# Tuning a minibinder against a Thermodesulfobacteriota HD domain-containing protein

A tyrosine on a surface loop was the landmark of this site on the target, an HD domain-containing protein from Thermodesulfobacteriota. The site also included a hydrophobic helical surface and several lysines.

Target sequence: MQHPGKPINNIKIKPVKLLQEYYLPYTKAYQILSTHSLAVATKALAIAKRLQQRSELEYNCVDIEFTYQAALLHDIGIFTTYAPELGCFGTQPYLRHGISGYEILLSEGLPRHANVCKTHIGVGLKAKDIIEQQLPLPPQDFIPQSIEEKIITYADLFFSKSPGNLEQEKSADSVRRSVVNYGIENGATFDQWHNIFAQP

Starting 80-residue binder: MSLFMEALLEIVKLIAKDEGATIVEVKEVIKLEEIKDPSEPVEVWEFILEDDDGEEWSLIMEFYVKGPNSLPIVRYKISK

Here is the predicted structure of the unmutated complex.
């Protein structure tokens, strides 16, 4: 018996091929995006595999295949933004790339992957911080909730898309300094994630 | 084996799973050629994979050569 309207058995999710529906492989934007997203996916997978060895159900239920797919796709919306240093000449502010990625993946029938795009900025963004800092985003919470969303958001913090630093993993101290720039309490969130995810 | 190669092999297994193959062993890793055309600077690699039914798969993967640790995936093809 078939579930009405939602045959979400995504047996044919091919993240590399899906990215290439939106990006040409020999463009600057694709080369930066795919290198960054592969670095994030690599770190996220290492974390997820370690968590599968934990006794806590909260951690050992992590979905490896989803984590890989969502990490590769998390920045798919960057082309919609104006970021010429990345080869992106869209019209949206850079910070909107998470919401743009959400909209793209929702249109592809991938709501679970879309949620990763929407929640991956910083350690998540609170409505109050969006309002107070006048960020160019809707005034709502964009907070990672699932273990996979948190793993990918955490891993993303360690890799810049800046030219010259694309492959360099940042130190935990450098990452922590960066996340407090969006709100002092983000340091505590990072510390909580780091305590769980950085364990060997 | 380098951290880069370890990460690559995990991605290779996951790409195979996207294509319907659950891989239990990477049997061979073969560098086929380096294409030094400035318009398509790719390396071509083949991964010989065994799935959970004992069937052998060939995954041919093309990587854009940009720097020593860059690995943008240009194309891939998988077959039995």

The structures were generated by modelling and the binding effects predicted from them, so nothing here was measured.

At the start, the binder's sheet lay against that tyrosine, target Y26, and made backbone hydrogen bonds to target Q20 and Y30. Binder helix 1 covered target L38, T42, L45 and Y68, with its glutamates reaching target K14, K17 and K49. Each step was built on, and compared with, the best design so far.

## Step 1: E19R and Y64L

The E19R and Y64L changes hurt predicted binding. In helix 1, binder E19 had formed salt bridges with target K14 and K17, while Y64 on strand 3 had rested against target Y26 and Q31. The variant could not be placed reliably. Arginine probably repelled the lysines, and leucine removed an aromatic ring, but the two effects could not be separated.

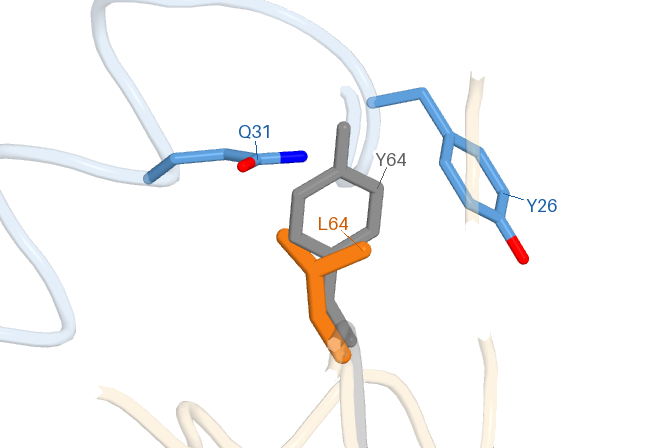
Y64L overlaid on the earlier pose near target Y26 and Q31, with the old side chain gray, the new one orange and target residues blue. Throughout, dashed lines are the polar contacts of just the one model drawn; a bond that most other predictions lack is treated as absent in the text.

## Step 2: D18T

The D18T variant's predicted affinity decreased. Binder D18, in helix 1, had touched target K14 and hydrogen-bonded to target Y68, whereas threonine gave no dependable pose. Losing a negative charge beside a lysine was a plausible cause.

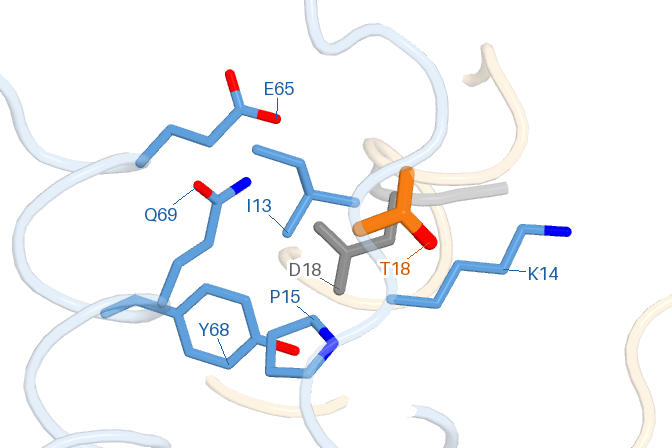
D18T overlaid on the earlier pose near target K14, E65 and Y68.

## Step 3: D18A

Once D18A was made, the modelled interaction was undermined, and the binder's placement became uncertain. Alanine suits helices, but its side chain could neither hydrogen-bond to target Y68 nor attract target K14. Together with D18T, this suggested that the carboxylate itself mattered.

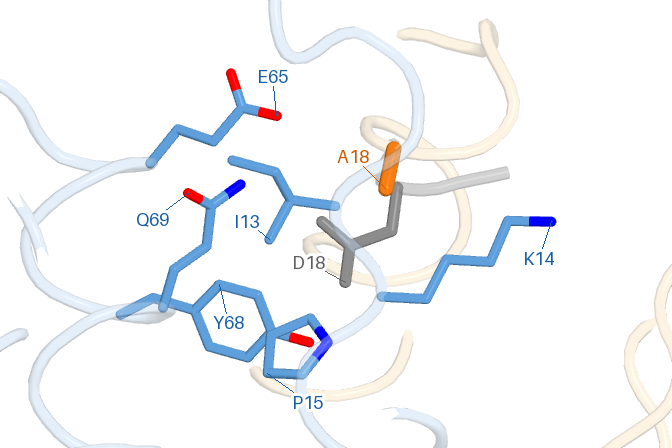
D18A overlaid on the earlier pose near target K14, E65 and Y68.

## Step 4: I73F

I73F was computed to be unfavorable. On strand 4, binder I73 had sat against target V16 while its backbone hydrogen-bonded to target Y30. No convincing arrangement emerged with phenylalanine, perhaps because the larger ring kept the strand from coming close enough.

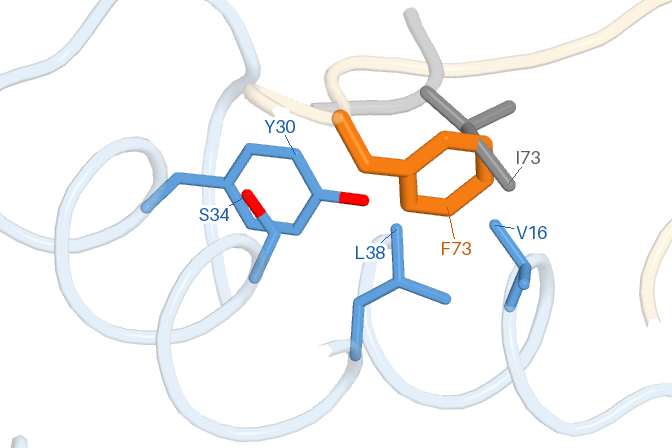
I73F among target V16, Y30, S34 and L38.

## Step 5: R75W

The R75W change helped predicted binding and was carried forward. Arginine and tryptophan both only grazed target Y26 from this strand 4 position, so the contacts did not explain the gain.

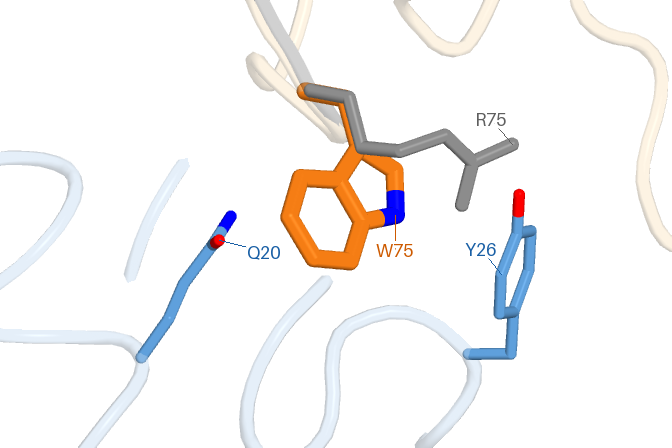
R75W beside target Q20 and Y26.

## Step 6: E19F

The E19F variant's expected affinity fell sharply. Binder E19 had paired with target K14 and K17, and phenylalanine left the complex poorly defined. A nonpolar ring presumably could not replace the attraction to those charged amines.

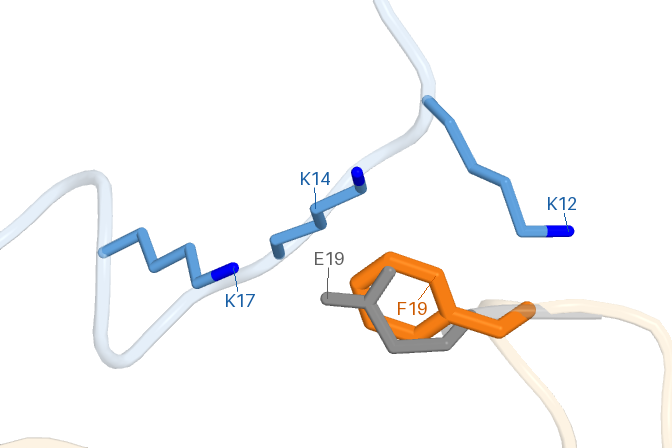
E19F overlaid on the earlier pose near target K12, K14 and K17.

## Step 7: G67N

With G67N in place, the predicted interaction weakened. Binder G67, on strand 3, had only brushed target E167, and the variant had no trustworthy pose. The position may have needed glycine's small size or backbone freedom, though the contacts gave little to go on.

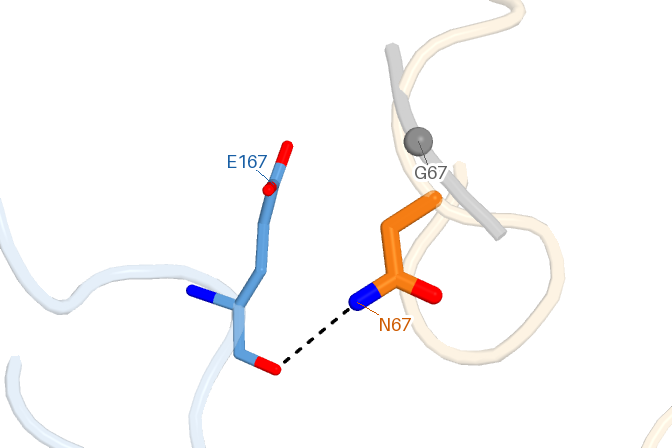
G67N beside target E167.

## Step 8: L14W

L14W was predicted to be strongly unfavorable. Binder L14 had nestled between helix 1 and target L45 and Y68, but no clear fit was found with tryptophan. Both side chains are hydrophobic, so excess bulk was the likelier problem.

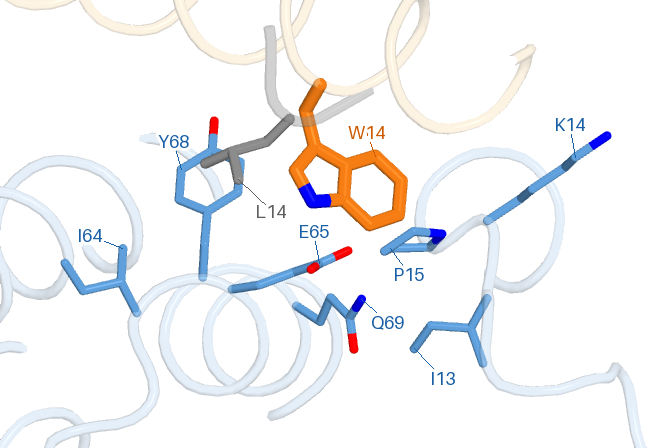
L14W near target I64, E65 and Y68.

## Step 9: E62W

The E62W change hurt modelled binding. From strand 3, binder E62 had hydrogen-bonded to target Y26, while the variant's position was unresolved. Tryptophan cannot accept a hydrogen bond as a carboxylate does, which may have outweighed any benefit of a ring near the tyrosine.

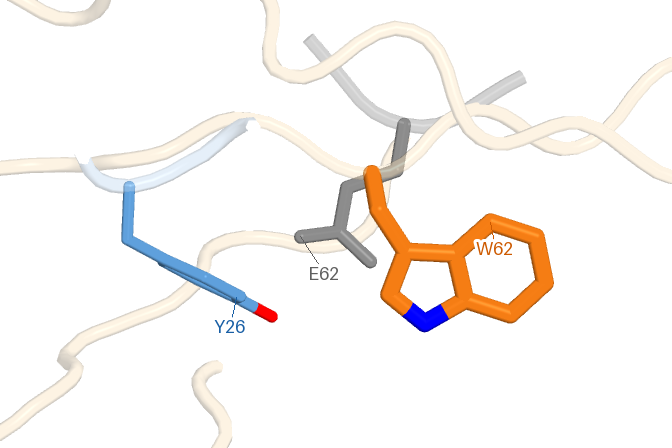
E62W beside target Y26.

## Step 10: E10W and E40D

Predicted affinity dropped steeply with E10W and E40D. Binder E10, in helix 1, had made a salt bridge with target K49, whereas loop residue E40 had no consistent partner in the best design so far. The variant lacked a credible pose. The lost salt bridge was the obvious suspect, but neither mutation was tried alone.

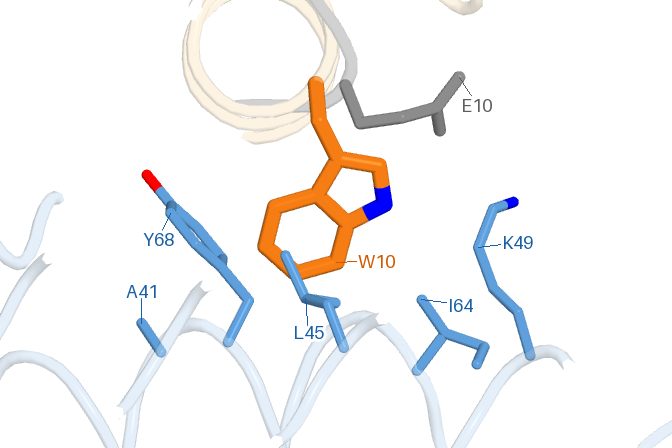
E10W overlaid on the earlier pose near target L45, K49 and I64.

## Step 11: E19Q

Once E19Q was made, the computed interaction was badly undermined, leaving no reliable placement. Glutamine kept roughly the shape of binder E19 but could not form salt bridges with target K14 and K17. That pointed to charge as the important property.

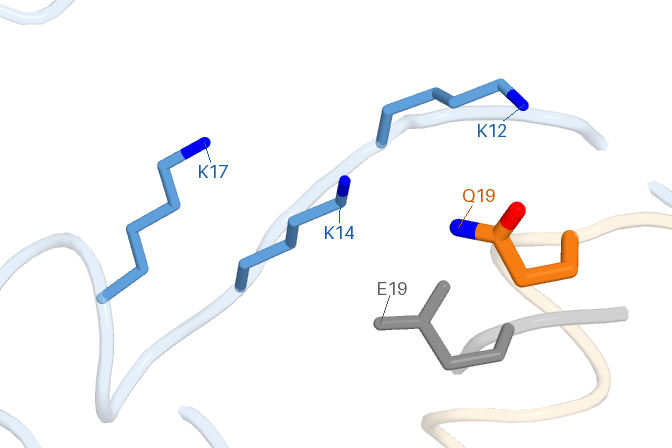
E19Q near target K12, K14 and K17.

## Step 12: G20D and P72Q

G20D with P72Q had essentially no predicted effect, and the pair was not kept. In a binder loop, D20 turned a glancing contact with target K12 into a salt bridge. On strand 4, P72 had lain against target S34 and T35, while Q72 met target Y30, Q31 and S34. Binder I73 also reached target L38. The new contacts brought no net benefit, possibly because gains and costs cancelled.

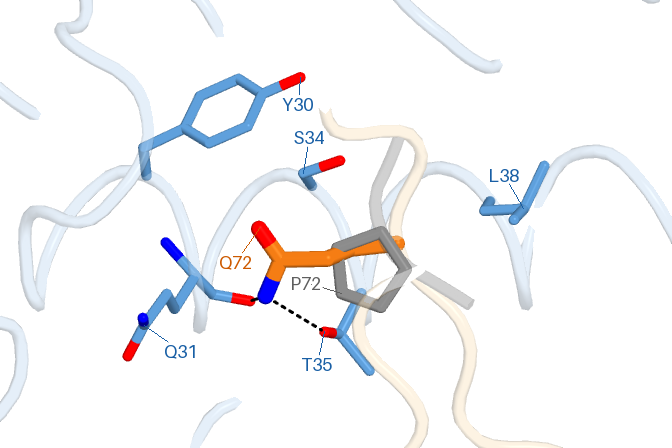
P72Q near target Y30, Q31, S34 and T35.

## Step 13: L3E and E40M

The L3E and E40M changes helped predicted binding and joined R75W. Unlike the glutamate it replaced, binder M40 settled against target Y26, and binder K66 gained contact with target E167. Position 3, in helix 1, had no lasting contact before or after. Methionine's flexible, nonpolar side chain suits an aromatic neighbor, which offered an explanation, but the credit belonged to the pair.

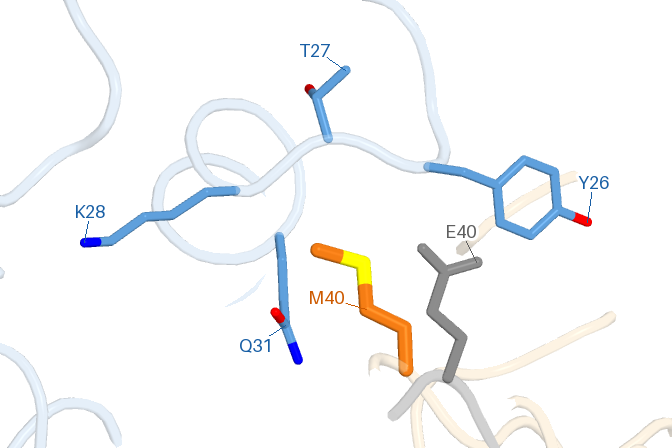
E40M near target Y26, T27, K28 and Q31.

## Step 14: E19D

The E19D variant's computed affinity decreased. Like E19 in the best design so far, D19 formed a salt bridge with target K14, and binder D18 even added contacts with target I13 and Q69. The contacts therefore did not account for the loss, although the shorter side chain may have paired with poorer geometry.

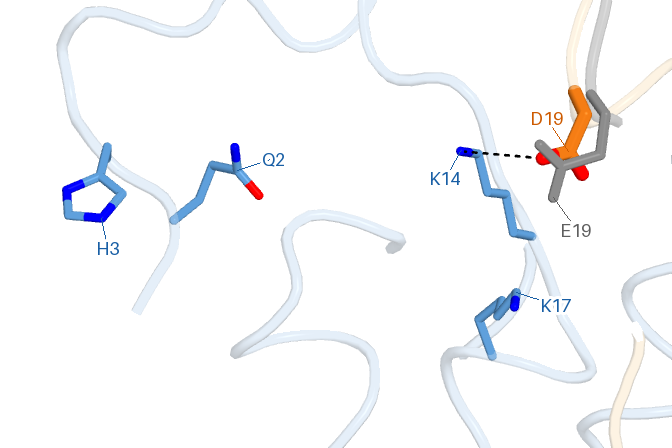
E19D near target K14 and K17.

## Step 15: I78T

After I78T, the predicted interaction was much weaker. Neither side chain at this strand 4 position engaged the target consistently, yet the binder shifted. Its I11 and L14 left target L45, and L14 also left target E65, while binder S70 met target S34 and T35 and binder L71 met target V16. I78 may have supported the fold that held helix and sheet in register.

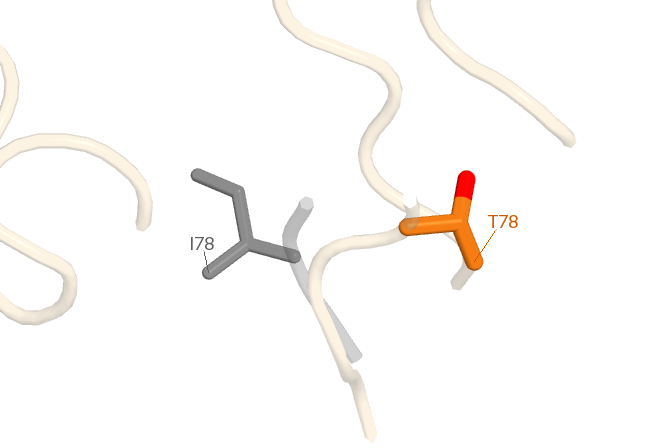
I78T with the old binder overlaid on the new pose and no target residue near enough to draw.

## Step 16: P72G

P72G was predicted to be strongly favorable and was kept. Proline had pressed against target S34 and T35, whereas glycine only skimmed those residues and target L38. Elsewhere, binder L8 gained packing against target L38, as did binder E62 and Y64 against target Y26. Binder K17 and K66 lost packing against target E65 and E167, respectively. Removing the side chain probably let helix and sheet seat better, room that glutamine would not have offered in step 12.

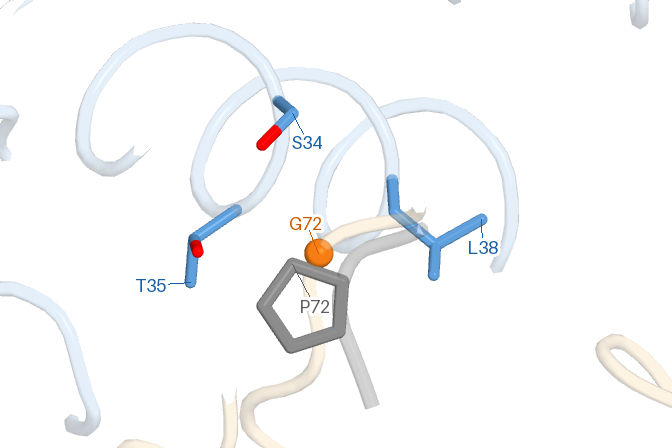
P72G beside target S34, T35 and L38.

## The final design and what this target wants

The best design overall carried L3E, E40M, P72G and R75W. Its interface was modelled with confidence, and its predicted binding was far better than that of the start.

Final sequence: MSEFMEALLEIVKLIAKDEGATIVEVKEVIKLEEIKDPSMPVEVWEFILEDDDGEEWSLIMEFYVKGPNSLGIVWYKISK

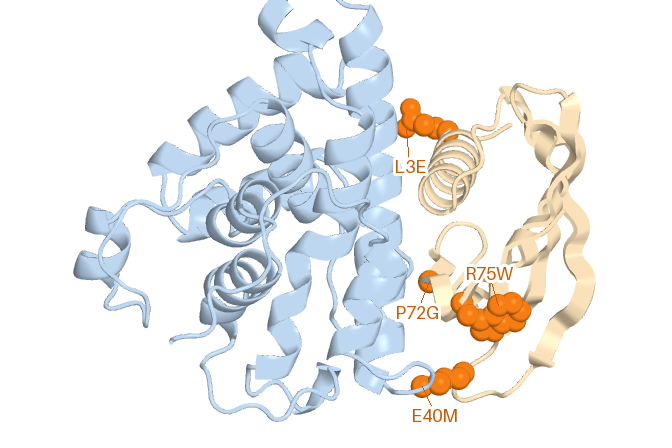
The final complex, with the target pale blue, the binder pale orange and side chains that differ from the start as orange spheres.

On binder helix 1, the predictions favored a hydrophobic face bordered by acids. Aliphatic L8, I11 and L14 covered the patch around target L38, L45 and Y68. Binder E10 paired with target K49, D18 hydrogen-bonded to target Y68, and E3 reached target R50 in the final model. Facing target K14 and K17, binder position 19 appeared to need both the charge and the length of glutamate.

On the sheet side, the predictions favored surrounding target Y26 with the binder's nonpolar M40, hydrogen-bonding E62 and aromatic Y64. They also preferred glycine at binder positions 67 and 72, isoleucine at 73 and tryptophan at 75. They argued against removing the helix's interface acids, putting large rings at 14, 62 or 73, and swapping I78 for a smaller polar residue, even though it lay away from the target.